# Editing a nanobody against a Rieske 2Fe-2S domain-containing protein

The target was a Rieske 2Fe-2S domain-containing protein from a Bacteroidota bacterium.

Target sequence: MFFKKETTWVKLFDSAAAVHNRVKVGHVTTIDVSGKKICLAHTTEGLFAVNDKCPHNGASLGNGFCTAEGSVVCPLHRYHFDLKTGRAKSGLGDFVQPYPIEIREDGVFVGFEKTVFTLF

Starting nanobody, numbered sequentially like the target: QVQLQESGGGLVQPGGSLRLSCAASGFTLSTSYTRWYRQAPGEEREFVAFIFGSEGVTNYADSVKGRFTISRDNGKNTLYLQMNSLKPEDTAVYFCVATRRSYNDSWGQGTQVTVSS

All structures and binding changes here come from a model's assessment of each variant's interface, so they are predictions and were not measured.

## CDR2 and the target's hydrophobic patch

In terms of predicted binding, F52W was an improvement over the starting design. The binder's F52, in CDR2, had rested against target A16 and V19 on a helix and L47 and I103 on strands. Tryptophan kept all four and also reached V108, so its larger ring probably filled this hydrophobic patch more completely. The binder's Y33 lost its contact with target H42, while Y33 and F50 both picked up target T44. This candidate became the template, the design on which further edits were made.

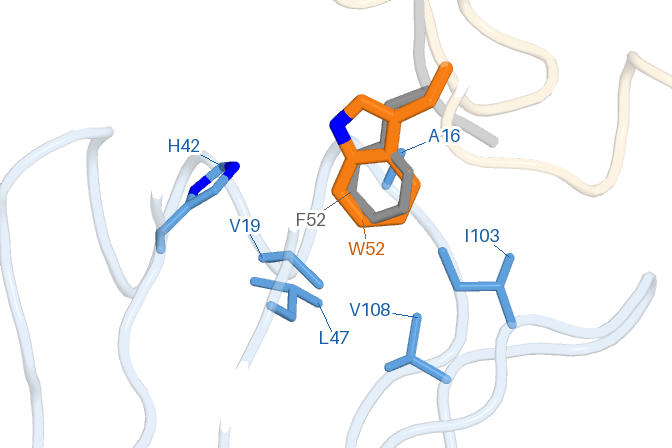
F52W near target A16, V19, L47, I103 and V108, with the old side chain gray, the new one orange and target residues blue. Only one of the repeated predictions is pictured each time, with dashes for its possible hydrogen bonds; only those that persist from model to model count as bonds in the text.

## CDR1 and the flanking contacts

Y33N was a large predicted loss for binding. In the template, this CDR1 tyrosine hydrogen-bonded to the backbone of target T43 and lay against T44, E45, G46 and I103. The model could not place the variant reliably, leaving no new contacts to read. Asparagine can form hydrogen bonds, but it probably lacked the reach and broad face of the ring.

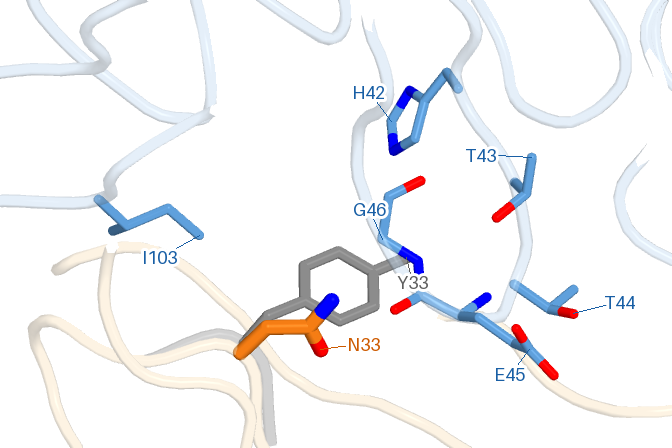
Y33N laid onto the template's pose, near target T43, T44, E45, G46 and I103.

The next candidate combined S32Y, E55D and S102A, and its modelled hold on the target was looser. Binder position 32 only grazed target I103 with either side chain. In CDR2, the shorter D55 hydrogen-bonded to the backbone of target A16 and A17 but no longer rested against A17. In CDR3, A102 still touched target F48 but lost serine's hydrogen bonds to I101. That loss was a plausible cause, though the edits were not separated.

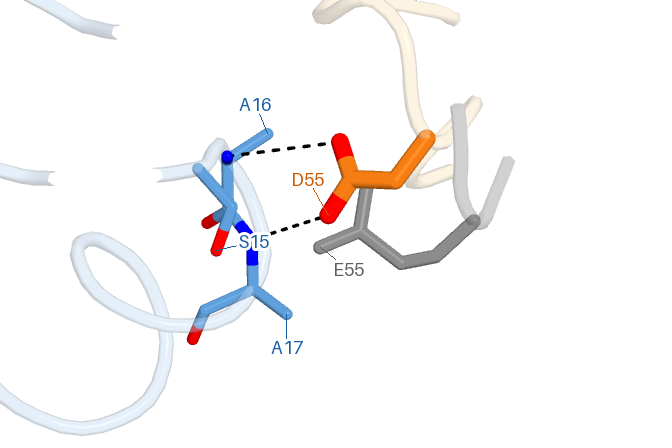
E55D beside target S15, A16 and A17.

The variant with S32G, Y33D and R35I was predicted to bind far less strongly, and its position on the target was uncertain. Binder S32 had contributed little contact, but Y33 and R35 had both leaned on target E45. Removing the ring and a positive charge while adding an aspartate may have suited that acidic neighbor poorly.

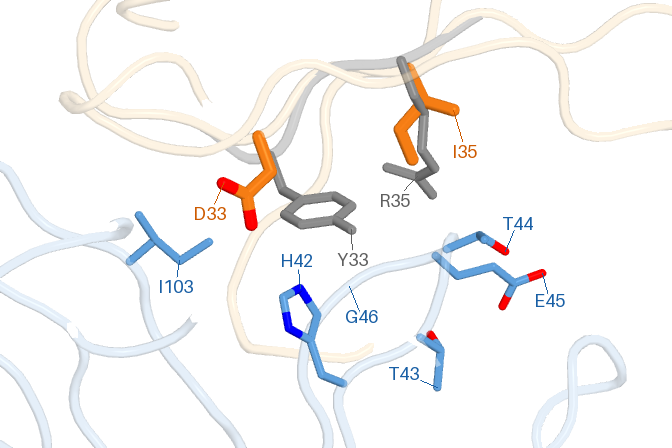
Y33D and R35I laid onto the template's pose, near target T43, T44, E45 and G46.

In a word, the prediction for V57Y with Y103L was worse, and by a wide margin. The binder's V57 in CDR2 had sat against target A16 and H20, while its Y103 in CDR3 touched target K84 and P100 and hydrogen-bonded to the backbone of Y99. No dependable complex emerged. Tyrosine may have crowded the helix, but the two edits could not be judged separately.

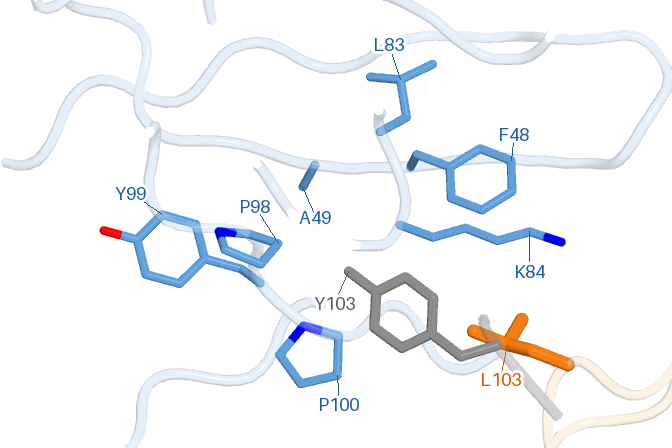
Y103L near target K84, Y99 and P100.

With Y33F, the binder was predicted to grip the target far worse. The ring stayed against target T44, E45 and G46, but the hydrogen bond to the T43 backbone and the contact with I103 disappeared. Phenylalanine is tyrosine without its hydroxyl, which makes this a clean comparison. Taken with Y33N, it suggested that the position needed both a ring and a polar tip held at the right distance.

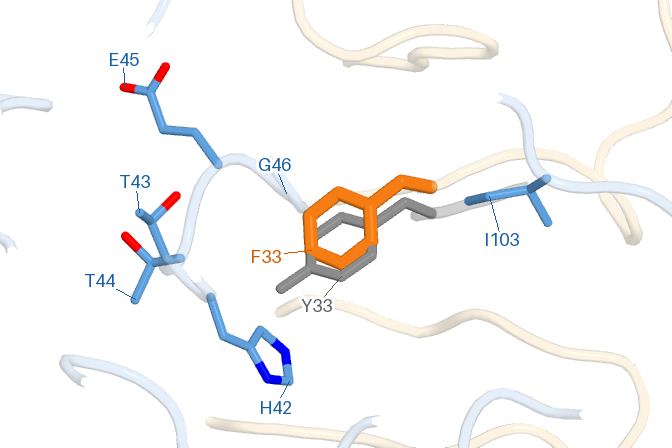
Y33F near target T43, T44, E45, G46 and I103.

## CDR3 and the target's strand edge

For modelled binding, T34S, T99S and Y103D together were an improvement over the template. Binder position 34 had no consistent target contact, and position 99 only brushed target I103, before and after. D103 gave up the tyrosine's contacts with target K84 and Y99 and scarcely reached P100, while the binder's R101 gained a salt bridge to target E102. CDR3 may have settled more favorably, although the contacts did not show which edit helped. All three were carried into the new template.

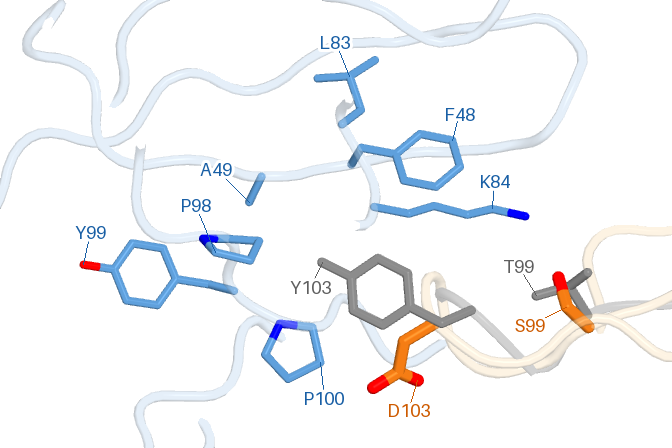
Y103D and T99S, with target F48, K84, Y99 and P100.

R100Y was predicted to be binding-neutral and was not kept. The binder's R100, in CDR3, had formed a salt bridge with target E102 and a backbone-to-backbone hydrogen bond with I103. Tyrosine replaced the bridge with simple contact and preserved the backbone bond, while binder W52 lost touch with target L47. The charge at this position appeared dispensable.

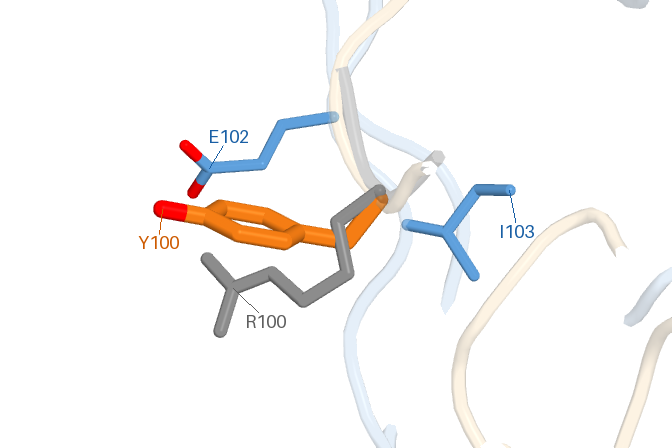
R100Y beside target E102 and I103.

## CDR2 at the target's helix

After V57G, the predicted hold was much looser. The binder's valine had nestled against target A16 and H20, whereas glycine made no lasting contact, and binder E55 stopped resting against A16 as well. This small hydrophobic side chain probably helped seat CDR2 on the helix. Glycine's extra flexibility may have added to the cost.

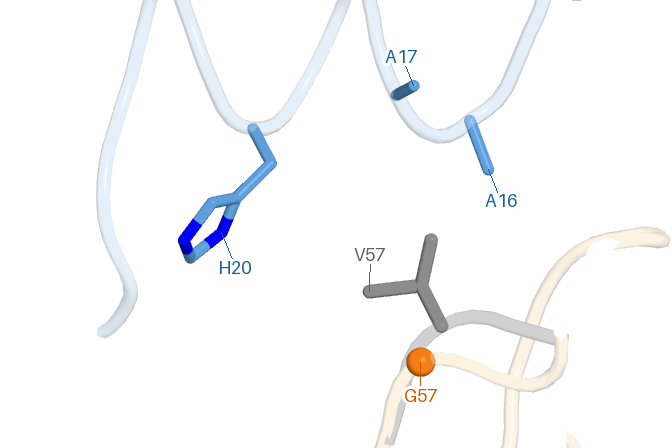
V57G beside target A16, A17 and H20.

## The binder's charged positions and their neighbors

The candidate carrying N59M, R101Y and S102R was expected to bind much less strongly, and the model found no convincing placement for it. Binder N59 had only skimmed target V25. Binder R101, however, had lain against target W9 and paired with E102, and binder S102 had touched target F48 and hydrogen-bonded to I101. Losing the salt bridge and putting a bulky residue beside the strand were both plausible causes.

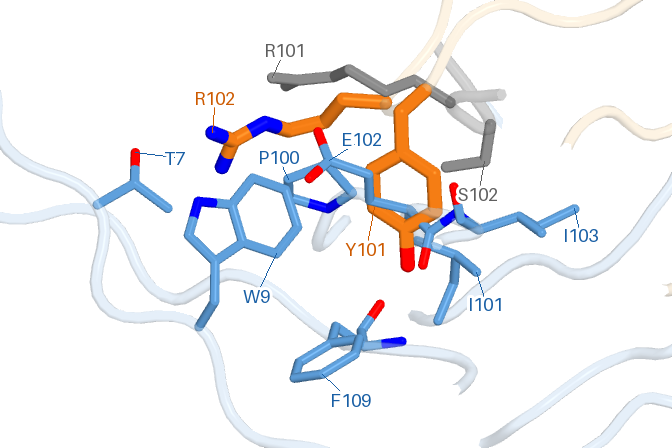
R101Y and S102R laid onto the template's pose, near target W9, I101 and E102.

The one-word prediction for R100I was neutral, so the template stayed. As with tyrosine, the salt bridge to target E102 vanished and binder W52 lost target L47, but the backbone bond to target I103 survived. Three quite different side chains had now performed alike, suggesting that binder position 100 contributed mainly through its backbone.

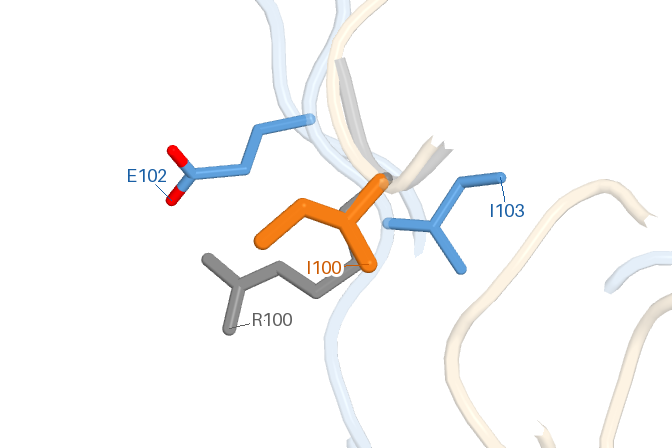
R100I beside target E102 and I103.

With T31L, R35G and R100N, the binder's modelled grip was far worse, and no trustworthy arrangement was found. In CDR1, T31 had touched target R104 and E105, and R35 had hydrogen-bonded to the backbone of target E45. Binder position 100 had already tolerated losing its salt bridge, so suspicion fell more on the CDR1 edits, without singling out either.

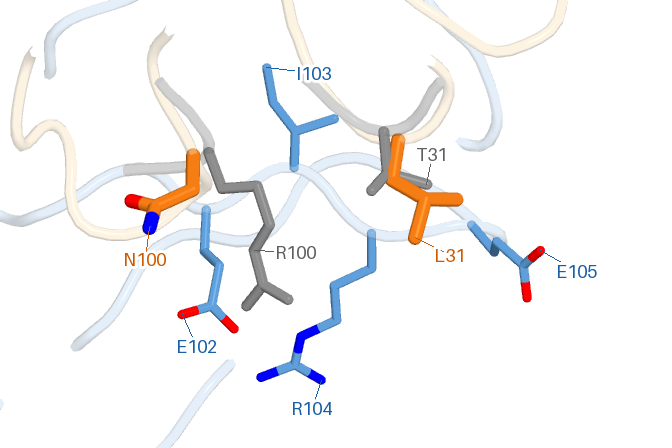
R100N and T31L laid onto the template's pose, near target E102, I103, R104 and E105.

In terms of expected binding, R35D, W52L and S102G were a large step backward from the template. The variant could not be positioned with confidence, but the old contacts showed what was at stake. The edits reversed a charge beside target E45, shrank the ring that covered the hydrophobic patch and hydrogen-bonded to target H20, and removed the serine hydroxyl beside target I101. Any of these could have mattered.

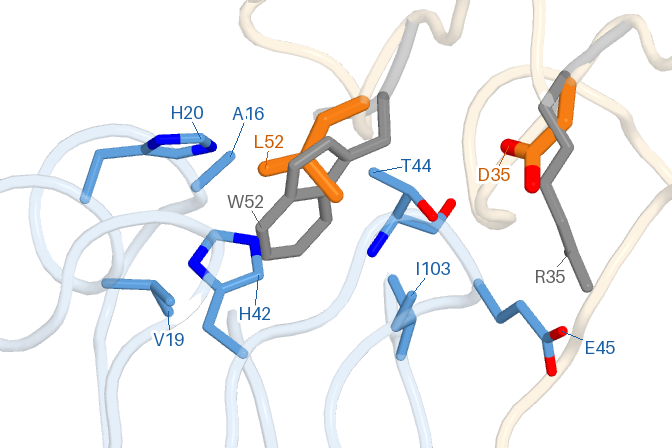
W52L and R35D laid onto the template's pose, near target A16, V19, H20, E45 and I103.

F50R with E55D was a heavy loss for computed binding. The binder's F50, in CDR2, had lain against target H20, V25 and T44. Arginine instead hydrogen-bonded to target H20, H42 and the T43 backbone, while D55 kept its backbone bonds but no longer rested on A17. Binder W52 lost target L47 and V108, and binder R101 lost its salt bridge. The new polar contacts apparently could not repay the disturbance to the hydrophobic center.

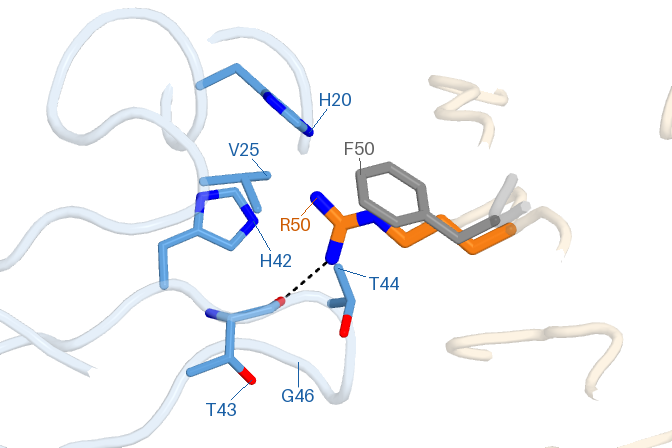
F50R among target H20, V25, H42, T43 and T44.

## CDR3 beside target F48

For V57L, R100Y and S102F, the predicted effect was a looser hold. Binder L57 traded target H20 for A17, and Y100 kept only its backbone bond. Binder F102 spread across target G46, L47, F48, I101 and I103, retaining the backbone pairing with I101 but losing serine's additional hydrogen bond. Meanwhile, binder Y33 lost target I103, and W52 lost L47 and V108. The bulkier residues may have gained contact at their neighbors' expense.

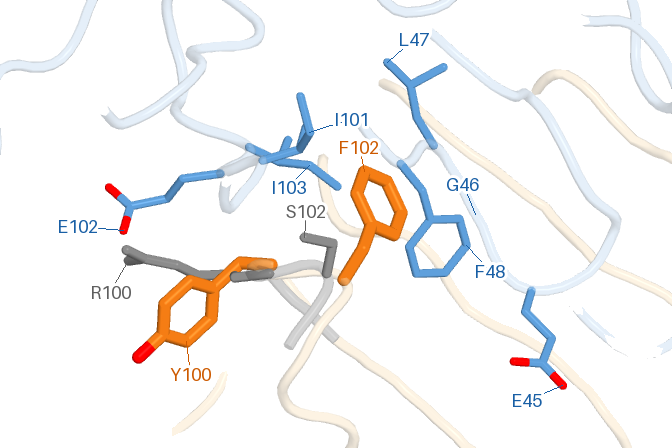
S102F and R100Y near target G46, L47, F48, I101, E102 and I103.

The T31M and S102Q variant was predicted to bind less strongly. Binder M31 touched target R104 and E105 just as threonine had. Binder Q102 extended to target G46 and L47 but lost the hydrogen bonds to I101, and both the W52 contact with target L47 and the R101 salt bridge disappeared. Serine's fit against the strand seemed more valuable than extra reach, although no candidate changed it alone.

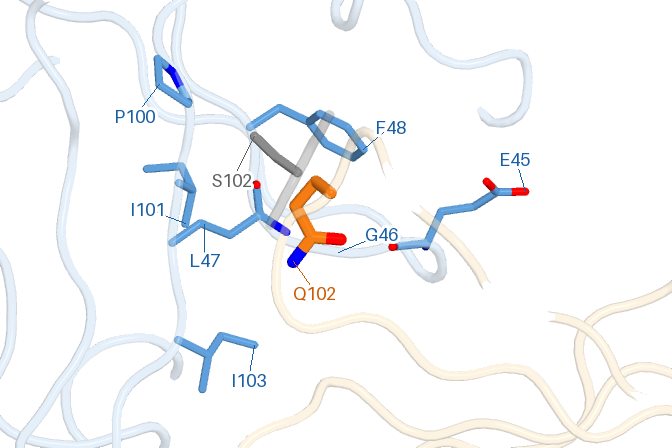
S102Q near target G46, L47, F48 and I101.

## The rim formed by CDR1 and CDR2

Summed up in a word, the forecast for E55H was worse. The binder's glutamate had rested on target A16 and A17 and hydrogen-bonded to their backbone, whereas histidine made no persistent contact. The first turn of a helix exposes backbone NH groups that suit a carboxylate, so E55 probably acted as a cap that histidine could not replace.

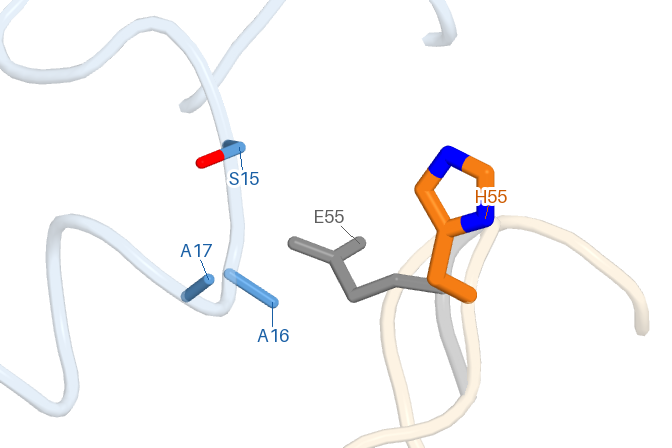
E55H beside target S15, A16 and A17.

With S32A and S54R, the binder was predicted to grip the target better. Binder position 32 lost only a glancing contact with target I103. In CDR2, S54 had made no regular contact, but the longer R54 hydrogen-bonded to the backbone of target E105, in an acidic loop that should welcome a positive charge. That bond was the likelier explanation, though neither edit was tested alone. Both entered the template.

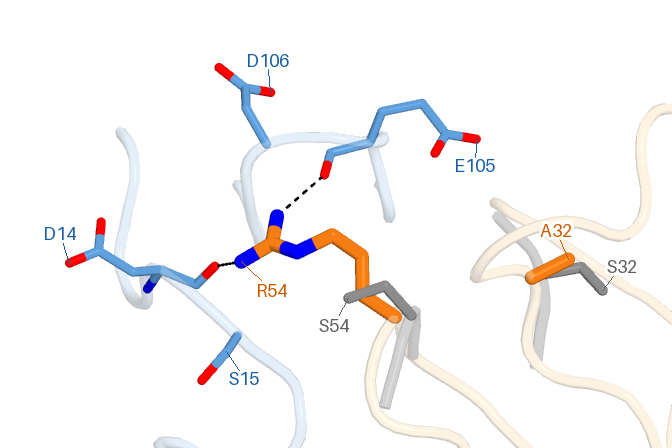
S54R and S32A, with target D14, S15, E105 and D106.

For predicted binding, T31L with Y33Q was a large step backward from the template. Binder L31 kept its contact with target E105. Binder Q33 still touched target G46 and I103, but lost E45 and hydrogen-bonded to the backbone of L47 instead of T43. Binder F50 and W52 both lost target H20, with W52 now engaging H42. The result agreed with the single edits at position 33, which suggested that tyrosine was hard to replace.

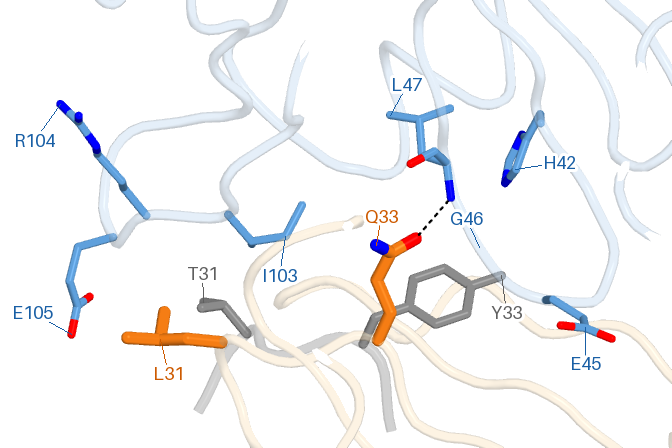
Y33Q and T31L near target E45, G46, L47, I103 and E105.

## What the target favors

The best design overall carried S32A, T34S, F52W, S54R, T99S and Y103D. It was predicted to bind far better than the starting nanobody, with a confidently modelled interface.

Final sequence: QVQLQESGGGLVQPGGSLRLSCAASGFTLSTAYSRWYRQAPGEEREFVAFIWGREGVTNYADSVKGRFTISRDNGKNTLYLQMNSLKPEDTAVYFCVASRRSDNDSWGQGTQVTVSS

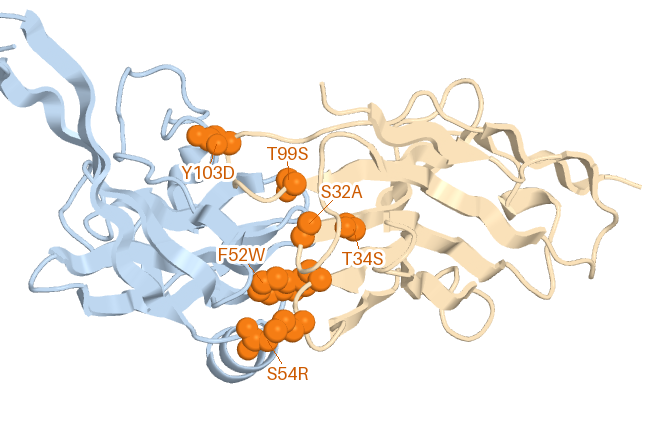
The final complex, with the target pale blue, the binder pale orange and side chains that differ from the start shown as orange spheres.

The predictions favor a binder centered on aromatic side chains. W52 covers the hydrophobic patch of target A16, V19, L47, I103 and V108, with F50 alongside on H20, V25 and T44. Y33 supplies both a ring against target E45 and G46 and a hydroxyl for the T43 backbone. At the target's helix, they favor a compact hydrophobic residue such as V57 and a hydrogen-bond acceptor such as E55.

Along the target's strand, the predictions favor keeping the backbone bonds from binder positions 100 and 102, with some side-chain freedom at 100 and probably a small serine at 102. They also lean toward binder arginines at 35, 54 and 101, facing target E45, E105 and E102 respectively, though that evidence comes from combined edits.

The changes to avoid, on these predictions, are replacing binder Y33, stripping the side chain from V57, removing the carboxylate at 55, and adding bulk or charge that disturbs the aromatic center for the sake of new contacts.